User: The target is a bacterial iron-containing redox enzyme family protein.

Target sequence: MIALSTRSLIETQYADQVRAFERSPWFQRLEQGQASPQEYDAFIFNLCQTHLKSPQILSFLYAVAPPEAAPQIKHNLLEELGLDEAAICHPDLLYVLATAAGFDRERQTRLAEAAQAQIRQLCTDPLLFGTMQELGLSVLLEVTCFEWMLSRLASRIGKALAAHRGLPSESLIWFDHHSEVDIRHAEEGLDSVEQYLAYYEIEAEDLETILDITFRENIFIKRYFADLPALAGATHENR

Starting minibinder sequence: SLEEKFDKLLEEIKEVGEEIVKVSSDSAKDKKARARLRQLIRAAVWVMNNFDDSDEEAKRLLKVIDEVEKKIEEKEKKEKQ

In silico complex, binder last:
């Protein structure tokens, strides 16, 4: 086997995930203004649900991280909670988005509870992986993949919501902020993965298995479009 | 209660952090205290994730971790002088 760097292997997987998402009919309809108001609202709900409890996911990753990776994860966590110099709490930006999209307090409470339940399932329930180290690596790979995608696509998603959902720019700051900071977060995440692999002596073949399981489905489509009507289903029913 | 368990774990994290500050880096006591600190942080995250809403707990845990790590870093810098 040609010894490709583990970083190159991971980045290829991430590029494939982003490319498939970018070319998907769900993303293209959203970006081109062809999604229904209900589809935009479901997307906003799913995006918020996916990211609202990022501090809790990062806390889990910090707790299981090897010593060399922990400082970078903690730095990301400080930024997410607005406990750094910028003082911008990222979950607060998602609540601003939800409010602007018309979600009342009760729906935002249910959204937060659903996001919390997903974290509980992730961190406490039996998994496909047999060890906490393997679970932690899988979660780190997925979180880093989201950051890698947002650094590339967050601005485009925000512009689509502004243009086609009519959301004001002050409600879309989450997208602007993540398009800027997630370049660094993605690089730090990849550094942390490499440190993780070295510390736990995870071989390339085992990494490939973990990547295959983690990314068997497109993680962005799975998370952001789970509850949207199928394009074929909704259209075909009207015909 | 989950709240009492979480509060107790935060207190223990602070106490173990103070133990690390008082001992020589890389000593047997330092290594044991750091292993215990890691176990306590994992327990705190586990308890936190069983709340219905853990936003405040996440902030509290991170502030405690950051405070403890800054004290340990300051000690290590003084040891290298």
């Amino acid at each position: 086997m040609i010894a490709l760097s583990t970083r190159s292997l991971i980045e290829t997987q991430y590029a494939d995930q982003v490319r498939a998402f970018e070319r998907s009919p769900w993303f293209q309809r959203l970006e081109q203004g062809q999604a229904s108001p209900q589809e935009y609202d479901a997307f906003i709900f799913n995006l918020c649900q996916t990211h609202l409890k990022s501090p809790q996911i990062l806390s889990f990753l910090y707790a299981v991280a090897p010593p060399e990776a922990a400082p970078q994860i903690k730095h990301n966590l400080l930024e997410e909670l607005g406990l750094d110099e910028a003082a911008i709490c990222h979950p607060d930006l998602l609540y601003v988005l939800a409010t602007a999209a018309g979600f009342d307090r009760e729906r935002q409470t249910r959204l937060a509870e659903a996001a919390q339940a997903q974290i509980r399932q992730l961190c406490t329930d039996p998994l496909l992986f047999g060890t906490m180290q393997e679970l932690g690596l899988s979660v780190l790979l997925e979180v880093t993949c989201f950051e890698w995608m947002l650094s590339r696509l967050a601005s485009r998603i925000g512009k689509a919501l502004a243009a086609h959902r009519g959301l004001p720019s002050e409600s879309l700051i989450w997208f602007d902020h993540h398009s800027e900071v997630d370049i660094r977060h993605a690089e730090e995440g990849l550094d942390s993965v490499e440190q993780y692999l070295a510390y736990y002596e995870i071989e390339a073949e085992d990494l490939e298995t973990i990547l295959d399981i983690t990314f068997r489905e497109n993680i962005f489509i799975k998370r952001y479009f789970a509850d949207l009507p199928a394009l074929a289903g909704a259209t075909h029913e009207n015909r | 209660s989950l709240e009492e368990k979480f509060d107790k774990l935060l207190e223990e994290i602070k106490e173990v952090g103070e133990e690390i500050v008082k001992v020589s880096s890389d000593s047997a006591k330092d290594k044991k205290a750091r292993a215990r600190l890691r176990q306590l942080i994992r327990a705190a995250v586990w308890v936190m994730n069983n709340f219905d809403d853990s936003d405040e707990e996440a902030k509290r845990l991170l502030k405690v971790i950051d405070e403890v790590e800054k004290k340990i870093e300051e000690k290590e810098k003084k040891e290298k002088q």

Advisor: All structures and binding effects described here are computed predictions, not measurements.

User: With the starting design as the reference, is predicted binding lower or higher after editing binder Leu62 to Phe?

Advisor: Higher. Leu62, in the binder's third helix, rests against target Leu77, Leu78, Leu81 and Leu83. Phe keeps Leu77 and Leu81 and trades the other two for target Ser59 and Tyr62. The larger ring probably fits this mostly hydrophobic patch better, even though binder Ile41 loses touch with target Ala63, and binder Val45 with target Phe60. This design becomes the reference.

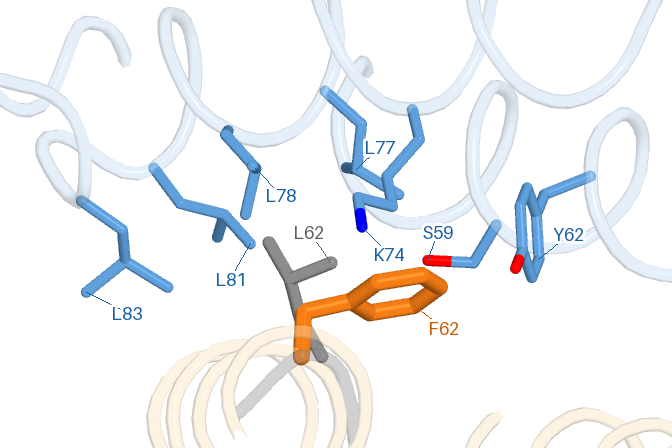
Binder Leu62 (gray) to Phe (orange), with target residues in blue, including Ser59, Tyr62, Leu77 and Leu81. These views use one predicted model apiece and draw its polar contacts as dashes; some don't hold up in repeat predictions, and the text doesn't count them.

User: Might the Ile65 to Lys design be expected to bind the target more poorly?

Advisor: Yes, far poorer binding is expected. Ile65, in the third helix, lies against target Tyr62. With Lys, the binder has no reliable placement, so its contacts are unknown. A plausible cause is the cost of burying a charge where a hydrophobic side chain meets the ring. Ile65 stays.

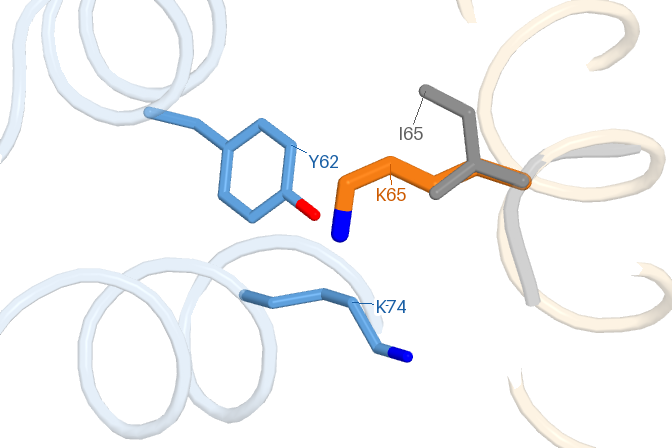
Ile65 to Lys, overlaid on the reference pose, near target Tyr62 and Lys74.

User: What's the likely effect of Asp55 to Leu?

Advisor: Likely no real change in binding. Asp55 begins the third helix, forming a salt bridge with target Lys53 and a hydrogen bond with target Gln56. Leu instead touches target Cys89 and Pro91. Binder Ser54 loses its hydrogen bond to target Gln116, while binder Asp52 no longer sits near the like-charged target Glu113. Gains and losses seem to cancel, and the reference keeps Asp55.

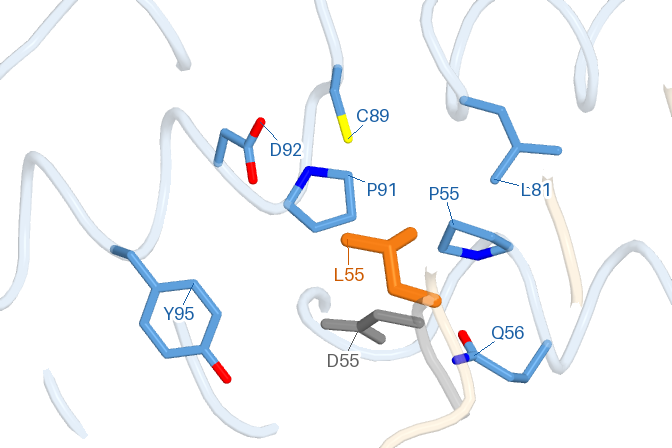
Asp55 to Leu, with target Gln56, Cys89, Pro91 and Asp92.

User: Say whether Val45 to Tyr raises predicted binding.

Advisor: It doesn't; it lowers it sharply. Val45, in the second helix, sits against target Ser59 and Ala63. Tyr touches both and adds target Phe60, but binder Asn49 loses its backbone hydrogen bond to target Gln116 and its contact with target Ile119. The ring may be too bulky here, displacing the next turn of the helix. Val45 is retained.

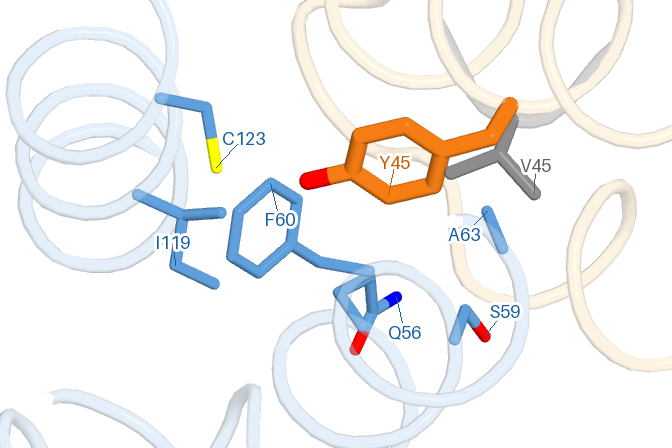
Val45 to Tyr, with target Ser59, Phe60, Ala63 and Ile119.

User: Would the Asp53 to Pro design be predicted to bind better or worse than the reference?

Advisor: Worse than the reference. Binder Asp53, in the loop between the second and third helices, forms a salt bridge with target Lys53. Pro offers that lysine only a backbone hydrogen bond. Binder Phe51 and Ser54 also lose hydrogen bonds to target Arg120 and Gln56, respectively. Binder Asp52 moves clear of target Glu113, but binder Asp55 approaches the like-charged target Asp92 as it meets Cys89 and Pro91. The missing charge and a stiffer loop could both contribute, and the edit is dropped.

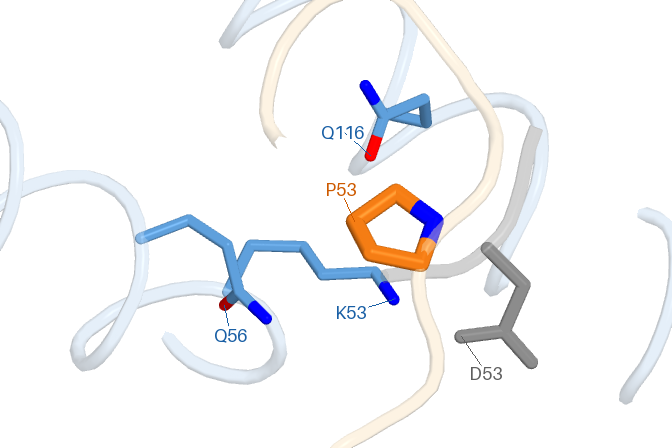
Asp53 to Pro, with target Lys53, Gln56 and Gln116.

User: Is modelled binding lower or higher after Asn50 to His?

Advisor: Neither; essentially the same. Asn50 ends the second helix and leans on target Arg120. His does likewise, with no other contact changing, so the reference stands.

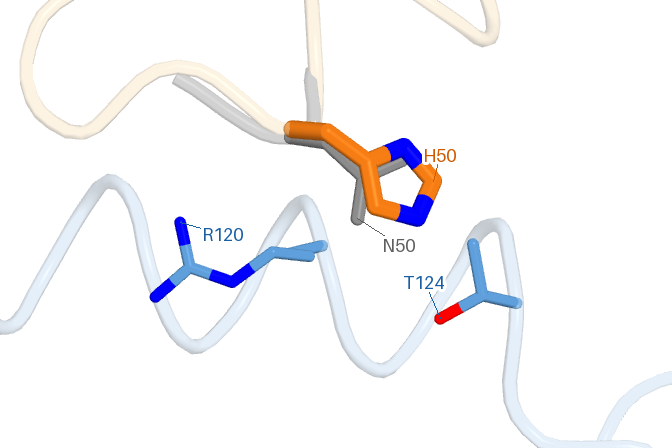
Asn50 to His, beside target Arg120 and Thr124.

User: Might the Asp55 to Lys design be expected to bind more poorly?

Advisor: Yes, much poorer binding is expected. The edit removes the carboxylate that pairs with target Lys53 and Gln56, and the resulting complex is too uncertain to read contacts from. Since Leu is tolerated here, losing the salt bridge is unlikely to be the whole cause. Placing a positive charge near target Lys53 probably adds repulsion. Asp55 stays.

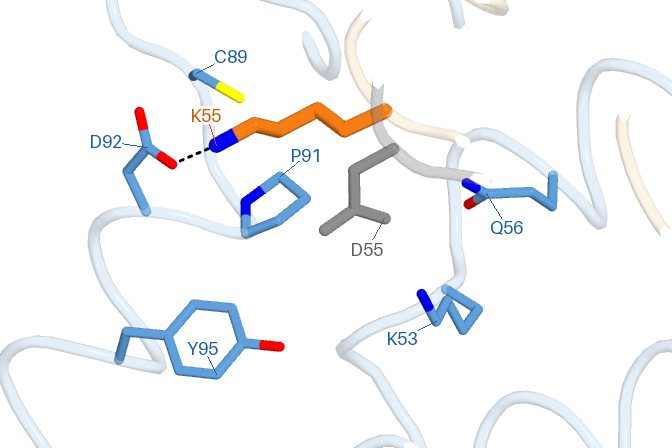
Asp55 to Lys, with target Lys53, Gln56, Cys89 and Asp92.

User: What's the likely effect of Phe62 to Lys?

Advisor: Likely a large loss in binding. Binder Phe62 nestles among target Ser59, Tyr62, Leu77 and Leu81, whereas the Lys design cannot be positioned with confidence. Both Leu and Phe settle into this patch, which suggests that it needs a hydrophobic partner and cannot compensate for stripping water from a charge. Phe62 remains.

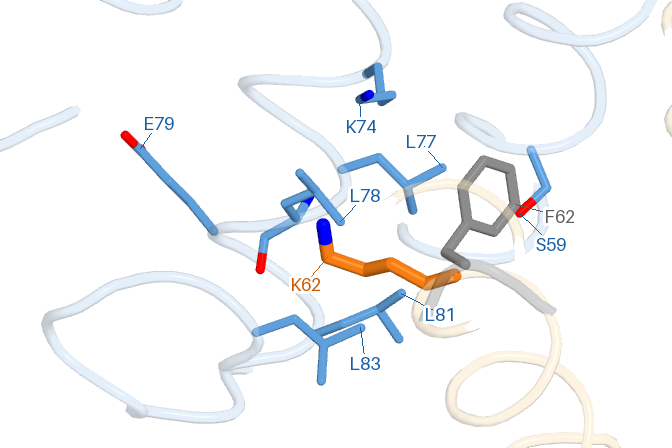
Phe62 to Lys, overlaid on the reference pose, with target Ser59, Leu77, Leu78 and Leu81.

User: Say whether Met48 to Asn raises computed binding.

Advisor: It doesn't; it lowers it. Met48, in the second helix, lies along target Gln56. The shorter, polar Asn only grazes target Gln56 and Gln116. Binder Asp53 also loses its salt bridge to target Lys53, and separating binder Asp52 from target Glu113 apparently does not make up for it. Methionine's reach seems useful, and the reference keeps it.

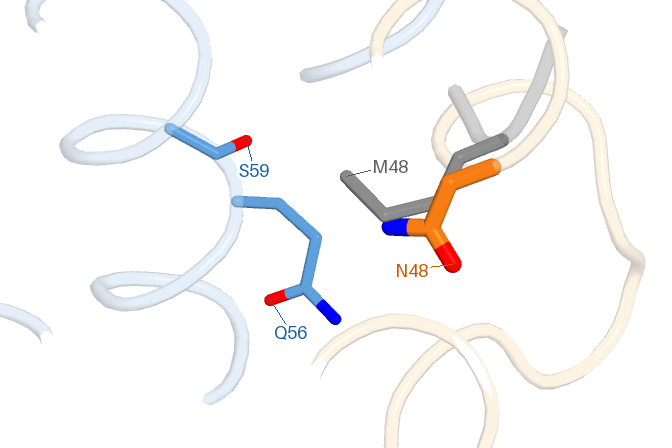
Met48 to Asn, with target Gln56 and Ser59.

User: Would the Lys63 to Glu design bind better or worse than the reference?

Advisor: Neither; it is predicted to bind about the same. Either side chain at this third-helix position touches target Leu83, so the sign of the charge appears to matter little. Binder Ser54 gains a backbone hydrogen bond to target Gln116 without evident benefit. The edit is not carried forward.

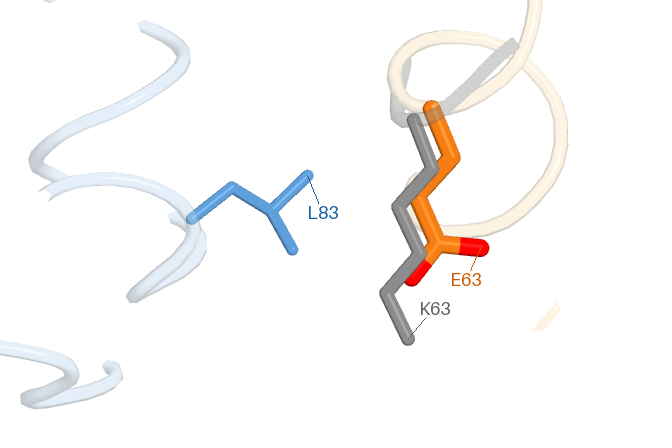
Lys63 to Glu, beside target Leu83.

User: Is predicted binding lower or higher after Ala58 to Gln?

Advisor: Lower. Ala58, in the third helix, just brushes target Gln56 and Leu81. Gln presses against both and against target Pro55, and it hydrogen bonds to target Ser59 and the Pro55 backbone. These added contacts don't explain the loss, though crowding or the cost of burying an amide might. Ala58 stays.

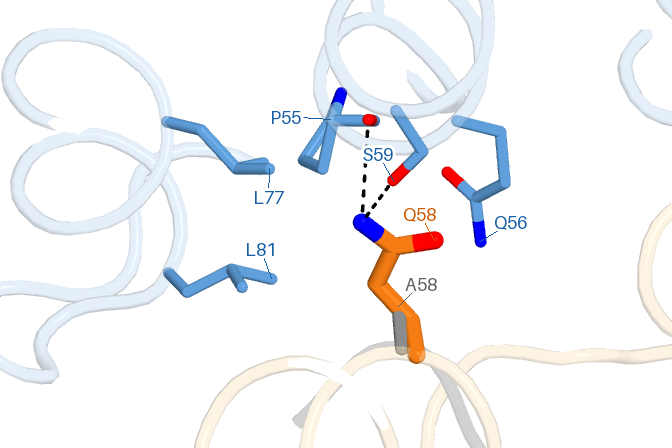
Ala58 to Gln, with target Pro55, Gln56, Ser59 and Leu81.

User: Might the Asn50 to Tyr design be expected to bind more poorly?

Advisor: No; it is expected to bind better. Like Asn, Tyr rests on target Arg120. Binder Ser54 gains a backbone hydrogen bond to target Gln116, while binder Asn49 loses its own bond to that residue and its contact with target Ile119. Tyrosine's broad, electron-rich ring may suit the arginine better than Asn or the smaller His ring, although the contacts alone don't establish that. This design, carrying Phe62 and Tyr50, becomes the reference.

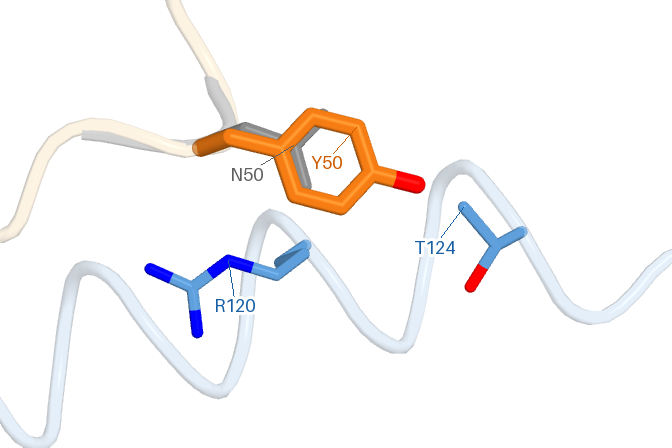
Asn50 to Tyr, beside target Arg120 and Thr124.

User: What's the likely effect of Asn49 to Leu?

Advisor: Likely a gain in binding. Asn49, late in the second helix, makes a backbone hydrogen bond to target Arg120. Leu keeps it and restores the one to target Gln116. Binder Trp46 also reaches target Thr124, and binder Ser54 adds a backbone hydrogen bond to target Gln56. Because the gains involve backbone atoms and neighbors, the benefit may be indirect: Leu favors a helix more than Asn does and could steady this segment. Leu49 joins the reference.

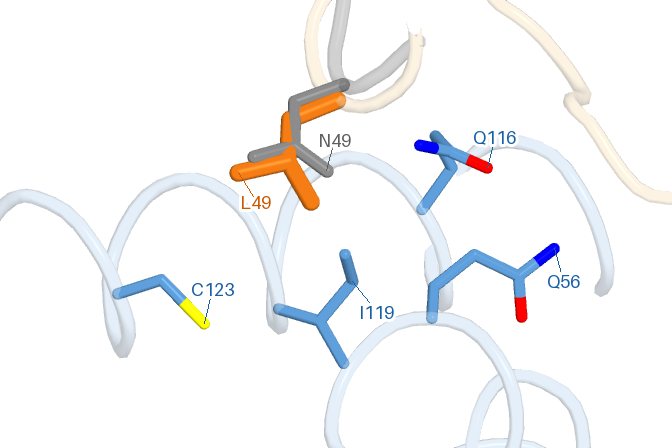
Asn49 to Leu, with target Gln56, Gln116, Ile119 and Cys123.

User: Say whether Lys59 to Phe raises binding.

Advisor: It doesn't; predicted binding is flat. In the third helix, binder Lys59 touches target Leu81, and Phe touches target Leu83 instead. Contacts also appear between binder Ala58 and target Gln56, and between binder Glu69 and target Lys74. Exchanging one leucine for another seems an even trade, and Lys59 stays.

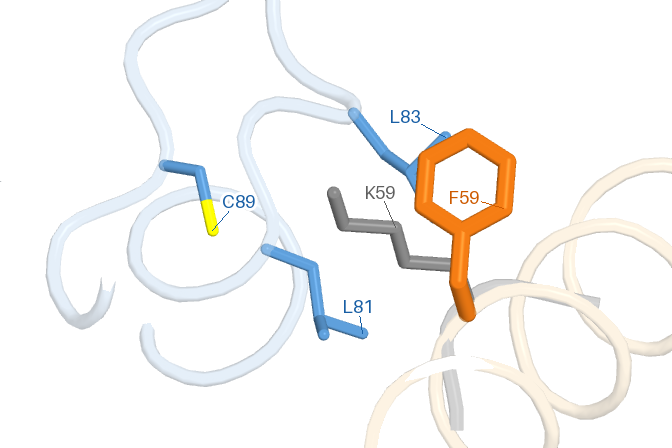
Lys59 to Phe, with target Leu81, Leu83 and Cys89.

User: Would the Asp55 to Pro design be predicted to bind better or worse than the reference?

Advisor: Far worse than the reference. Pro gives up the bonds to target Lys53 and Gln56 for a contact with target Cys89. The backbone hydrogen bond to target Arg120 shifts from binder Phe51 to Tyr50. Binder Trp46 and Met48 lose target Thr124 and Gln56, respectively, while binder Leu49 picks up target Gln56 and Cys123. As Leu at position 55 is harmless in an earlier design, proline's constrained backbone may be what unsettles the loop and its neighbors. The edit is dropped.

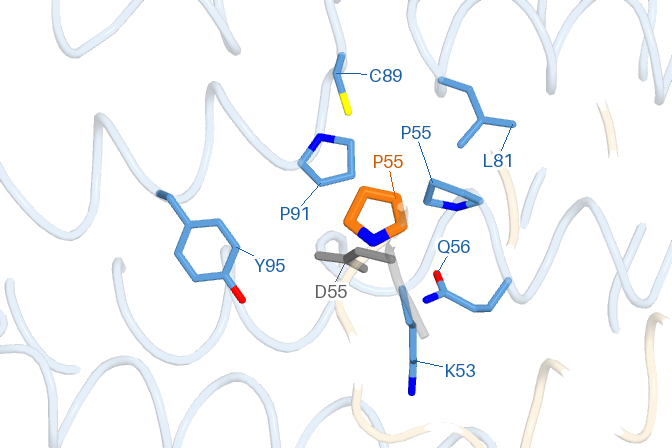
Asp55 to Pro, with target Lys53, Gln56, Cys89 and Pro91.

User: Which design ranks best overall?

Advisor: The one combining Leu62 to Phe, Asn50 to Tyr and Asn49 to Leu, which is predicted to bind far better than the starting design.

Its sequence is: SLEEKFDKLLEEIKEVGEEIVKVSSDSAKDKKARARLRQLIRAAVWVMLYFDDSDEEAKRLFKVIDEVEKKIEEKEKKEKQ

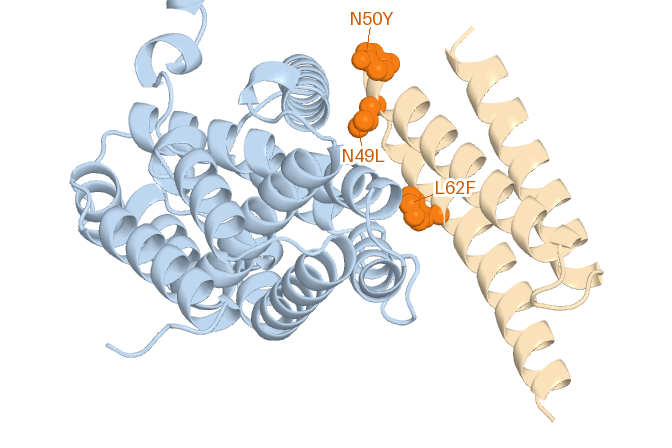
The final complex, with the target in pale blue, the binder in pale orange, and binder Leu49, Tyr50 and Phe62 as orange spheres.

User: What does this target want from a binder?

Advisor: The predictions favor hydrophobic side chains on the binder's third helix: Phe62 against target Ser59, Tyr62 and Leu77, and Ile65 against target Tyr62. On the second helix, they favor a compact Val45, a long Met48 reaching target Gln56, a helix-friendly Leu49, and Tyr50 against target Arg120.

Acidic residues face the target's lysines. Binder Asp53 and Asp55 pair with target Lys53, although Leu can stand in at 55. Binder Asp66 and Glu69 pair with target Lys74, but no edit tests their importance. Binder positions 59 and 63 tolerate the replacements tried.

The predictions disfavor Lys at binder positions 55, 62 and 65, Pro at 53 and 55, and a short, polar Asn at 48. They also disfavor the larger Tyr at 45 and Gln at 58, where the new side chain touches more of the target yet modelled binding falls.